# Side-chain substitutions in a minibinder against a Cyanobium CHAT domain-containing protein

The target is a CHAT domain-containing protein from an unclassified Cyanobium, possibly a single domain of it.

Target sequence: MFGLQRALSVAGARTTLLSLWKVDDAATAYFMQRYYTLLQQGKGRMEALLAVQQEFRTDPPRKEWSDYRFWAAWQLVGDSGPIPSR

Starting minibinder sequence: MKKVMLMFYRKKKGRIEEGQEIVDEKEAEKRIKELKKKGYKVISFPLLENSPVKLPDFKVLPNDDDDGVQFIFIFPN

The predicted pose of the binder on its target:
């Protein structure tokens, strides 16, 4: 998986959320909106990822987004712990 | 004042160009149209006000197997 190796190089020691393949632009925007919202609510990065993936699987805004191609592509690399609050 | 994150990318002769901007909600539609006119695809989402969560950097890499791309969001420590 060439993209994962390059993502690791770019991220260094930081946490990276990456797509293993191209995800539709609208689905990506919604995924990121939900992911960011959950992080703001205090969820950890992995916890938030799993929650948004579950939302896509079971109750997405568009029926076609339940197909695994829209939600299974997202992976975390690096530290996936909770986002520190200020 | 509400803000919108714009993340944009384009493929140009096998090369990827990407960028990100934060704009006022009132300016977002105009800016998106300008970017699309330049050939960019744009991913946009609203930002939560007074959020303590730092914004990620947006990178796009070519996928080895096709004309696709890989989206990469790098969160600061």
């Amino acid at each position: 998986m060439f993209g994962l190796q390059r993502a690791l190089s770019v991220a260094g020691a930081r946490t990276t959320l990456l797509s293993l393949w191209k995800v539709d632009d609208a689905a990506t925007a919604y995924f990121m909106q939900r992911y960011y919202t959950l992080l703001q609510q205090g969820k950890g990065r992995m916890e938030a990822l799993l929650a948004v993936q579950q939302e896509f699987r079971t109750d997405p805004p568009r029926k076609e987004w339940s197909d695994y191609r829209f939600w299974a592509a997202w992976q975390l690399v690096g530290d996936s712990g909770p986002i520190p609050s200020r | 004042m509400k803000k919108v994150m714009l993340m944009f990318y384009r493929k140009k002769k096998g090369r990827i160009e990407e960028g990100q901007e934060i704009v006022d909600e009132k300016e977002a539609e105009k800016r998106i149209k300008e970017l699309k006119k330049k050939g960019y695809k744009v991913i946009s989402f609203p930002l939560l006000e007074n959020s303590p969560v730092k914004l990620p950097d947006f990178k796009v890499l070519p996928n080895d197997d096709d004309d696709g791309v890989q989206f990469i969001f790098i969160f600061p420590n």

All structures and substitution effects described here come from computation, not from experimental measurement.

## 1. Candidate N77Q

N77Q leaves predicted binding essentially unchanged. Asn77, the binder's last residue, only grazes target Ala13, Arg14 and Thr15, and the longer glutamine grazes just Ala13. Exchanging one amide for another probably matters little at so loosely engaged a position. The starting design remains the parent, the best design so far.

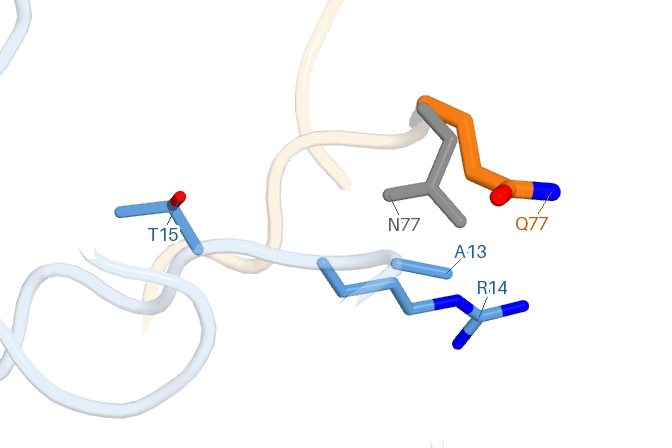
N77Q beside target Ala13, Arg14 and Thr15, with the old side chain in gray, the new one in orange and target residues in blue. Only one of the repeated predictions is pictured each time, with dashes for its possible hydrogen bonds; some don't hold up in repeat predictions, and the text doesn't count them.

## 2. Candidate L48I

L48I gives a predicted gain and becomes the parent. In a binder loop, Leu48 lies against target Thr37 and Gln40, whereas isoleucine keeps only Gln40. Binder Val53 also loses its backbone hydrogen bond to target Tyr36. These losses do not explain the gain, although branching closer to the backbone may favor a useful loop shape.

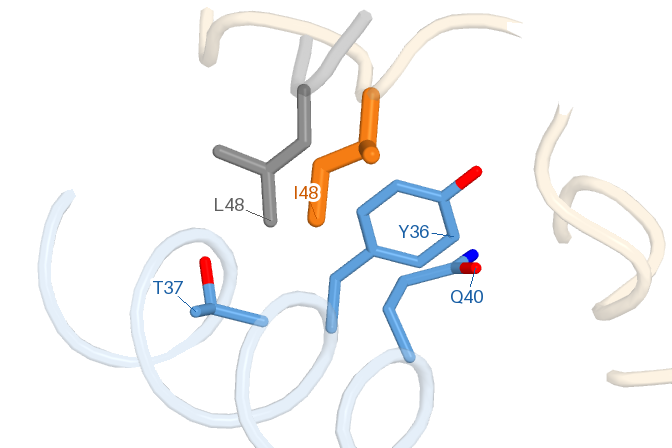
L48I with target Tyr36, Thr37 and Gln40.

## 3. Candidate V69E

A predicted gain follows from V69E, which is carried forward. Val69, in the binder's fifth strand, rests against target Lys22 and shares a backbone hydrogen bond with it. Glutamate keeps the packing but not the bond, and its negative charge plausibly suits the lysine.

The binder also shifts. Its Lys41 forms a salt bridge with target Asp25 as its Tyr9 loses a hydrogen bond there, and its Met7 reaches target Tyr36. The benefit may therefore be spread across the interface.

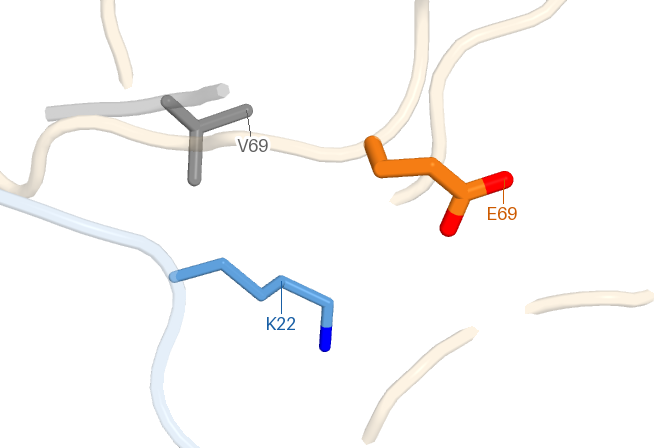
V69E near target Lys22, with the old binder overlaid on the new pose.

## 4. Candidate I74S

I74S produces a large predicted loss. Ile74, also in the fifth strand, packs against target Leu8 and Thr16. Serine gives up this packing and hydrogen-bonds to target Arg14, while the binder moves and loses the Lys41 salt bridge and Met7 contact just acquired. In this parent, the new polar contacts apparently cannot compensate, and Ile74 stays.

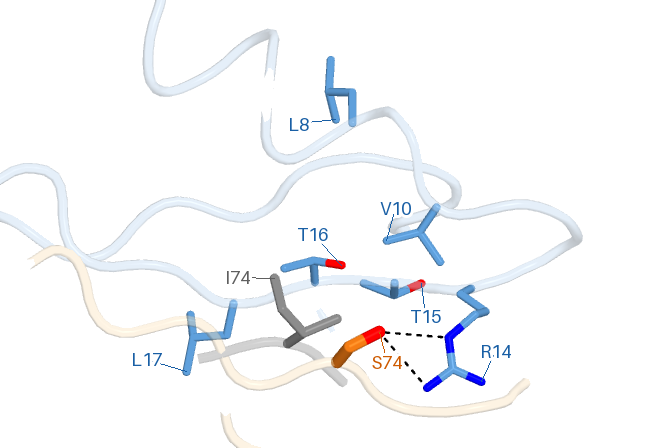
I74S with target Leu8, Arg14, Thr16 and neighboring residues.

## 5. Candidate P76S

With P76S, the prediction barely moves. Pro76, in the binder's tail, lies against target Ala13. Serine, which unlike proline has a backbone NH, pairs with the backbone of target Arg14 and also hydrogen-bonds to target Arg45. Such bonds may do little more than replace bonds to water. The parent is retained.

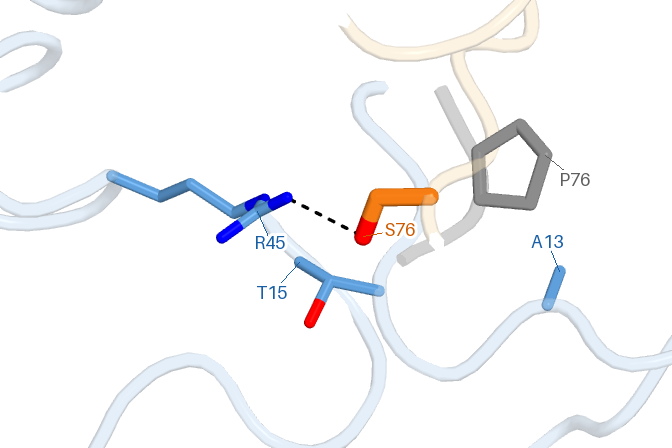
P76S with target Ala13, Thr15 and Arg45.

## 6. Candidate L55I+F58V

L55I+F58V incurs a large predicted loss and is discarded. Binder Leu55 sits in a loop against target Tyr36, Leu39 and Gln40, but isoleucine finds no lasting contact. Position 58, in the fourth strand, only brushes target Tyr36 as either residue. The binder shifts, and its fifth strand loses some packing. Losing leucine's fit is a plausible cause, but shrinking Phe58 could also disturb the binder, and the effects cannot be separated.

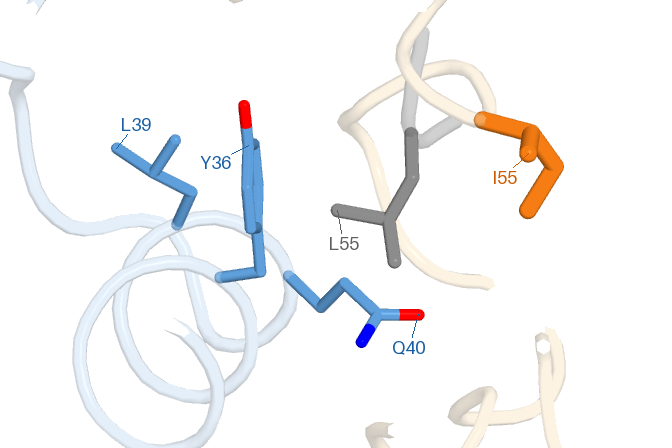
L55I with target Tyr36, Leu39 and Gln40.

## 7. Candidate D64A

D64A is predicted to be roughly neutral, so the parent stands. Asp64, in a binder loop, makes only glancing contact with target Met1, and alanine makes no consistent contact. The carboxylate seems to contribute little in this pose.

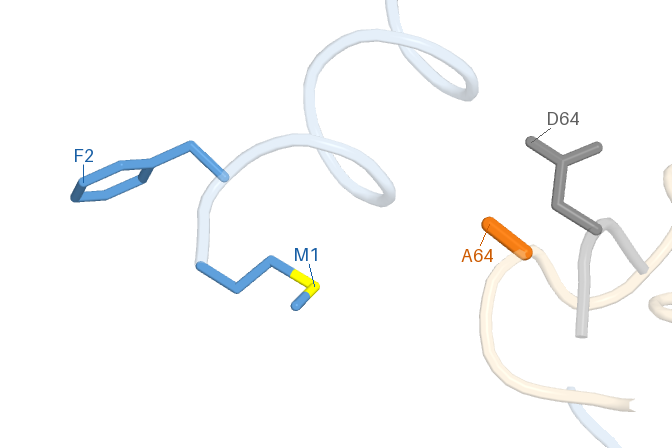
D64A near target Met1 and Phe2.

## 8. Candidate I43L

The outcome of I43L is a predicted loss. Ile43, in the binder's third strand, packs against Met32 of a target helix. Leucine keeps that contact and adds target Ala29, so lost packing is not an evident explanation. Isoleucine's greater preference for strands may matter more, and it is kept.

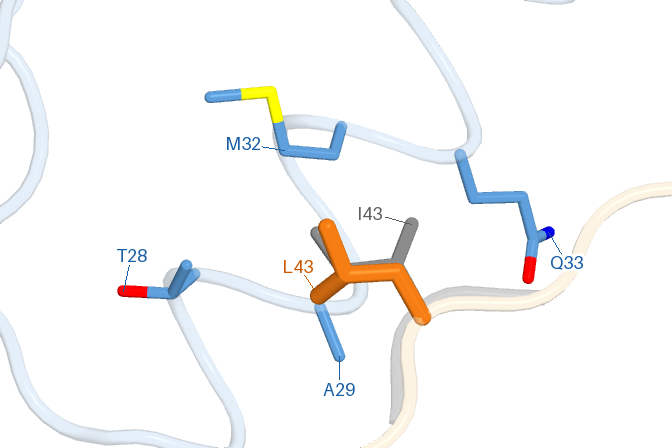
I43L with target Thr28, Ala29, Met32 and Gln33.

## 9. Candidate F73L

F73L yields a predicted gain and becomes the new parent. Phe73, in the binder's fifth strand, contacts target Met32 and Trp74. Leucine gives up Trp74 but packs against target Leu17, Met32, Tyr35 and Tyr36, and forms a backbone hydrogen bond with Leu17. Binder Pro56 also gains a backbone hydrogen bond to target Tyr36 and packing against Leu39.

The smaller, more flexible side chain probably fits this hydrophobic site better, allowing the binder's strand to pair more closely with the target's.

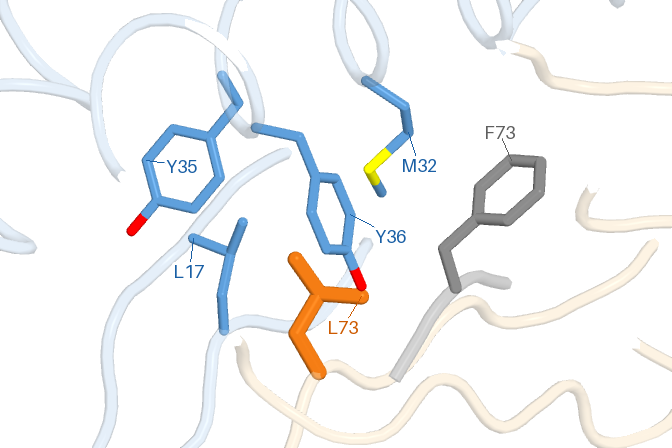
F73L among target Leu17, Met32, Tyr35 and Tyr36, with the old binder overlaid on the new pose.

## 10. Candidate P76K

P76K brings a large predicted loss and is not adopted. Neither proline nor lysine holds a stable target contact at this tail position in the present background. Farther away, binder Leu55 loses its packing on target Tyr36, and binder Pro56 loses its hydrogen bond to the same residue. The effect appears indirect, and local contacts do not account for it.

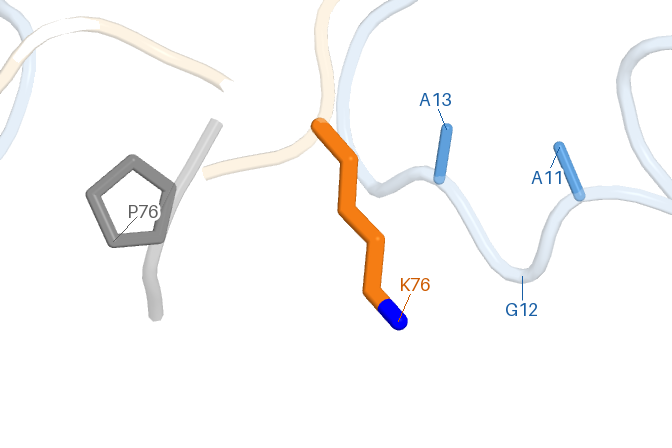
P76K near target Ala11, Gly12 and Ala13, with the old binder overlaid on the new pose.

## 11. Candidate P62N+P76K

P62N+P76K also registers a predicted loss, though a smaller one than P76K alone. Pro62, in the binder's fourth strand, makes a backbone hydrogen bond to target Arg6. Asparagine loses it, and neighboring Leu61 loses its packing on that arginine. Binder Lys76 merely skims target Gly12. The contacts do not show why adding P62N softens the loss, and the parent is unchanged.

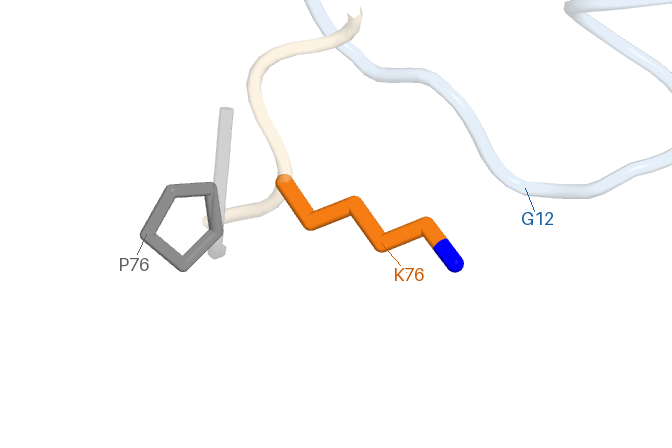
P76K in the double substitution, beside target Gly12.

## 12. Candidate D64R

For D64R, the predicted loss is large. In the current parent, the loop residue Asp64 forms a salt bridge with target Arg6. Arginine makes no lasting contact, and binder Pro56 loses its hold on target Tyr36 and Leu39. Alanine was tolerated in an earlier parent that lacked the bridge, so the penalty may reflect the broken bridge, repulsion between arginines, or both. Asp64 stays.

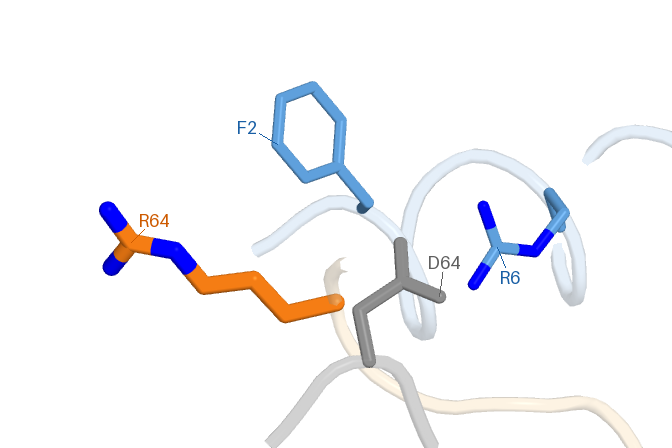
D64R with target Phe2 and Arg6.

## 13. Candidate F75L

F75L leads to a predicted loss and is set aside. Phe75, in the binder's fifth strand, pairs with the backbone of target Thr15 and packs against target Thr15, Thr16, Tyr35, Leu39 and Arg45. Leucine retains only a light touch on Thr16. The exchange that helped at position 73 seems too small here, where the ring spans target strand and helix residues.

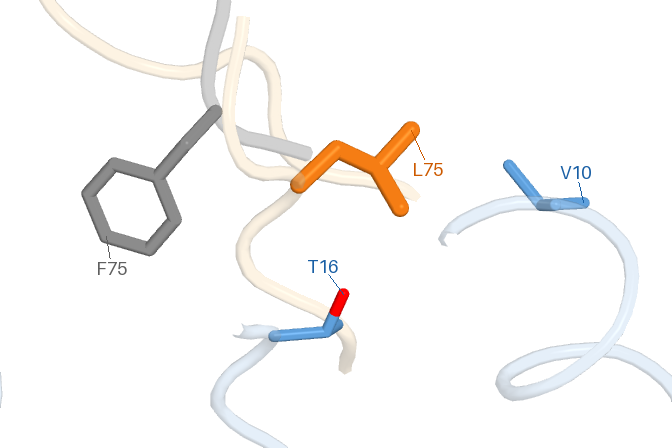
F75L near target Val10 and Thr16, with the old binder overlaid on the new pose.

## 14. Candidate L47P

A large predicted loss accompanies L47P, and the parent is kept. The binder loop residue Leu47 scarcely reaches target Gln40, and proline has no persistent contact. However, the flanking Pro46 and Ile48 both lose backbone hydrogen bonds to Gln40, and binder Met7 leaves target Tyr36. Leucine may support the loop shape that positions its neighbors.

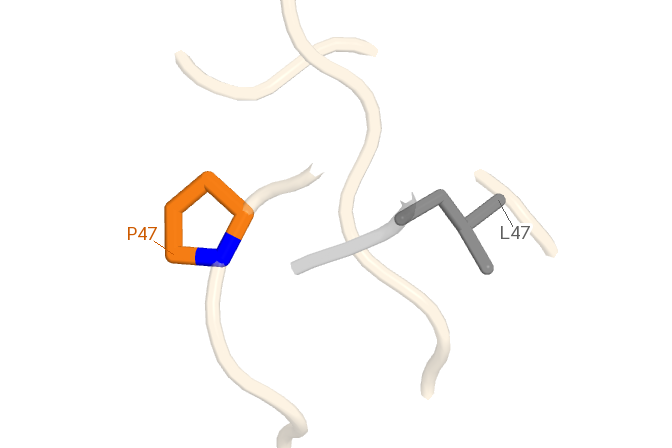
L47P, with the old binder overlaid on the new pose and no target residue near enough to be drawn.

## 15. Candidate Q70H

Q70H results in a predicted loss. Gln70, in the binder's fifth strand, packs against target Gly3 and hydrogen-bonds to the backbone of target Ser19. Histidine does neither and only brushes target Lys22. The binder shifts, breaking a salt bridge that its Glu69 makes with Lys22 in the parent. The rigid ring probably cannot reproduce the reach of the flexible amide, so Gln70 is retained.

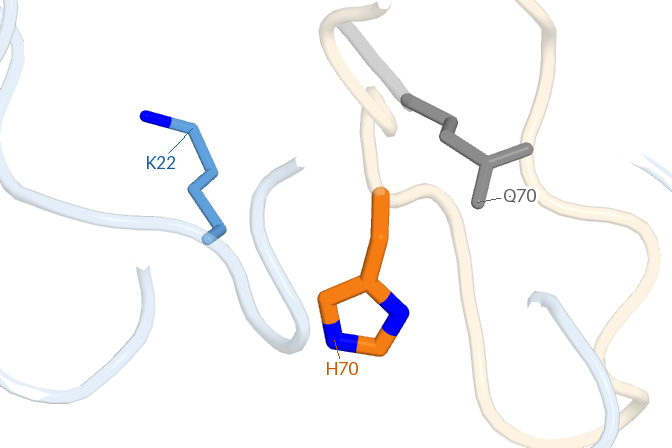
Q70H near target Lys22, with the old binder overlaid on the new pose.

## 16. Candidate L47E

L47E causes a large predicted loss and is dropped. Glutamate, like leucine, only grazes target Gln40 from this loop, yet the binder shifts. As with proline, binder Pro46 and Ile48 lose their hydrogen bonds to Gln40, and Met7 loses target Tyr36. Such similar results from very different side chains suggest that the loop depends on leucine itself, perhaps for packing within the binder.

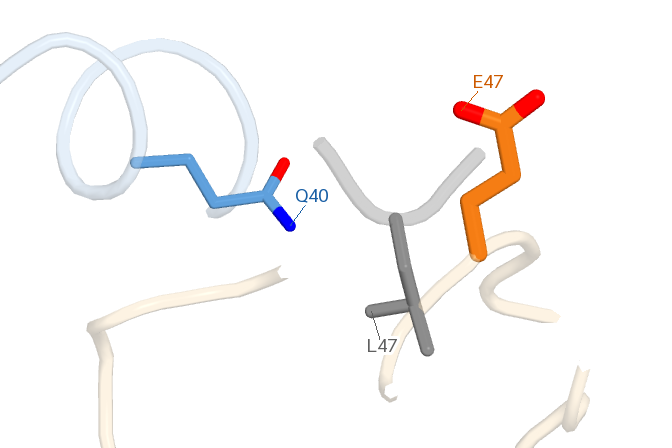
L47E beside target Gln40.

## 17. Candidate F45E+F71V

F45E+F71V shows a large predicted loss and is not carried forward. In the parent, Phe45 of the third strand covers target Gln33 and Tyr36. Phe71 of the fifth strand packs against target Thr28, Met32 and Trp74 while its backbone bonds to target Ser19. The candidate cannot be placed reliably on the target, so its contacts are unknown. Removing both rings probably strips away important hydrophobic packing, but neither substitution can be singled out.

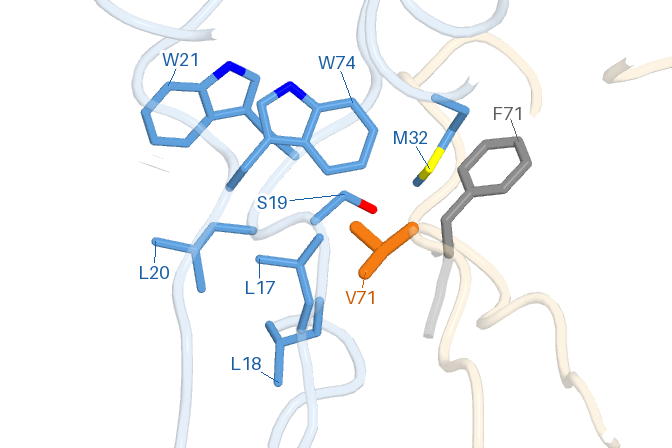
F71V with target Leu17 through Trp21, Met32 and Trp74, the variant overlaid on the earlier design's pose.

## 18. Candidate M7L+I48Y

The prediction for M7L+I48Y is a large loss, leaving the parent in place. Met7, in the binder's first strand, packs against target Tyr36, a contact leucine does not maintain. In the loop, Tyr48 keeps the backbone hydrogen bond to target Gln40 but packs against target Thr37 and Gln41 instead. Binder Pro56 loses target Tyr36 and Leu39. Poorer coverage of Tyr36 may explain the result, though either substitution could be responsible.

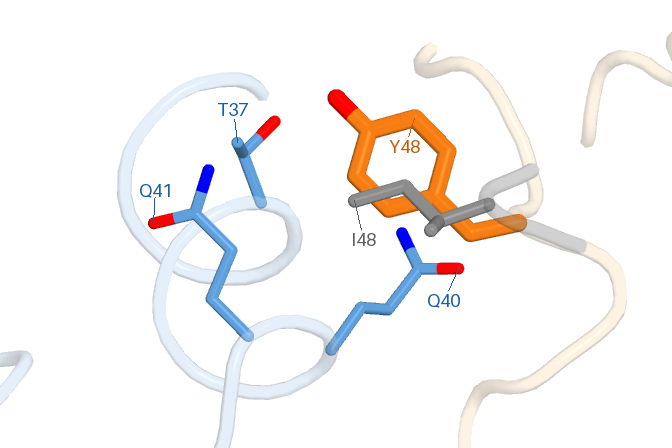
I48Y with target Thr37, Gln40 and Gln41.

## 19. Candidate I74S+P76K

I74S+P76K gives a predicted gain and is adopted. In the fifth strand, Ile74 packs against target Ala11, Arg14 and Thr16, whereas serine only brushes Thr15 and Thr16. In the tail, Lys76 lightly touches target Ala11 through Arg14, where proline had no steady contact. Binder Phe71 gains packing against target Ser19.

Each substitution alone gave a large predicted loss, P76K in this same parent and I74S in an earlier one. Their effects thus depend on context. A smaller residue at 74 might let the tail settle differently, but these sparse contacts do not establish a mechanism.

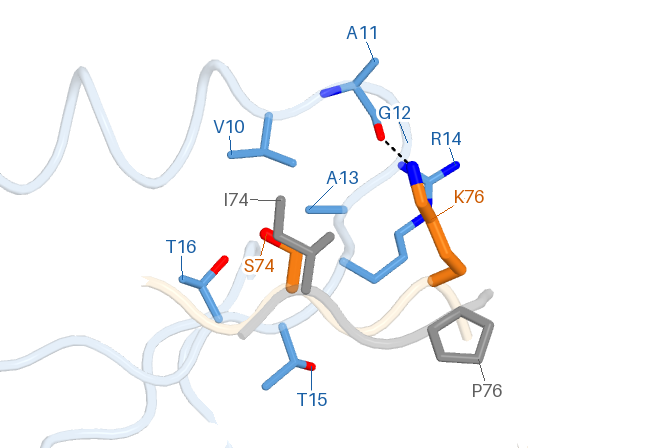
I74S+P76K beside target Val10 through Thr16.

## What the predictions favor

The best design carries L48I+V69E+F73L+I74S+P76K. It shows a large predicted gain over the start, and its interface is modelled with confidence.

Final minibinder sequence: MKKVMLMFYRKKKGRIEEGQEIVDEKEAEKRIKELKKKGYKVISFPLIENSPVKLPDFKVLPNDDDDGEQFILSFKN

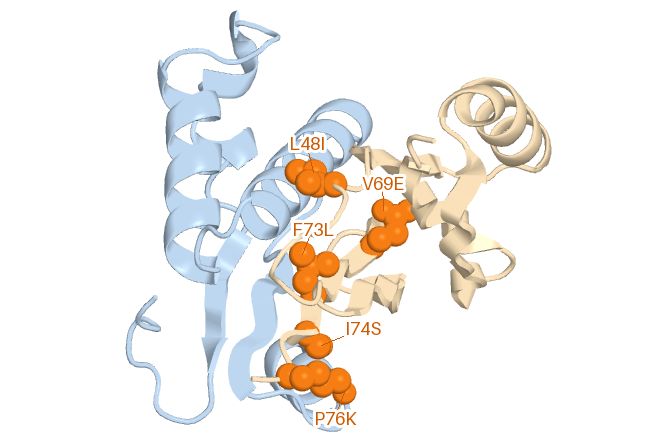
The final complex, with the target in pale blue, the binder in pale orange and side chains that differ from the start as orange spheres.

The predictions favor a binder strand that pairs with the target's backbone, with binder Phe71, Leu73 and Phe75 bonding to target Ser19, Leu17 and Thr15, respectively. Their hydrophobic side chains also cover target Met32, Tyr35, Leu39 and Trp74. Size is specific to each site: leucine is preferred at 73 and phenylalanine at 75, while the ring at 71 is replaced only in a pair and appears worth keeping.

The target helix bearing Met32, Tyr36 and Gln40 calls for further nonpolar cover, supplied by binder Met7, Ile43, Phe45, Leu55 and Pro56. Isoleucine is favored over leucine at binder positions 43 and 48, and Leu47 appears to support the backbone hydrogen bonds to target Gln40.

Around this core, the models favor complementary polar groups: binder Glu69 near target Lys22, binder Lys41 near target Asp25, and the amide of binder Gln70 at the backbone of target Ser19. They argue against arginine at 64, histidine at 70, proline or glutamate at 47, and changes that uncover target Tyr36. Binder Ser74 and Lys76 are favored only as a pair.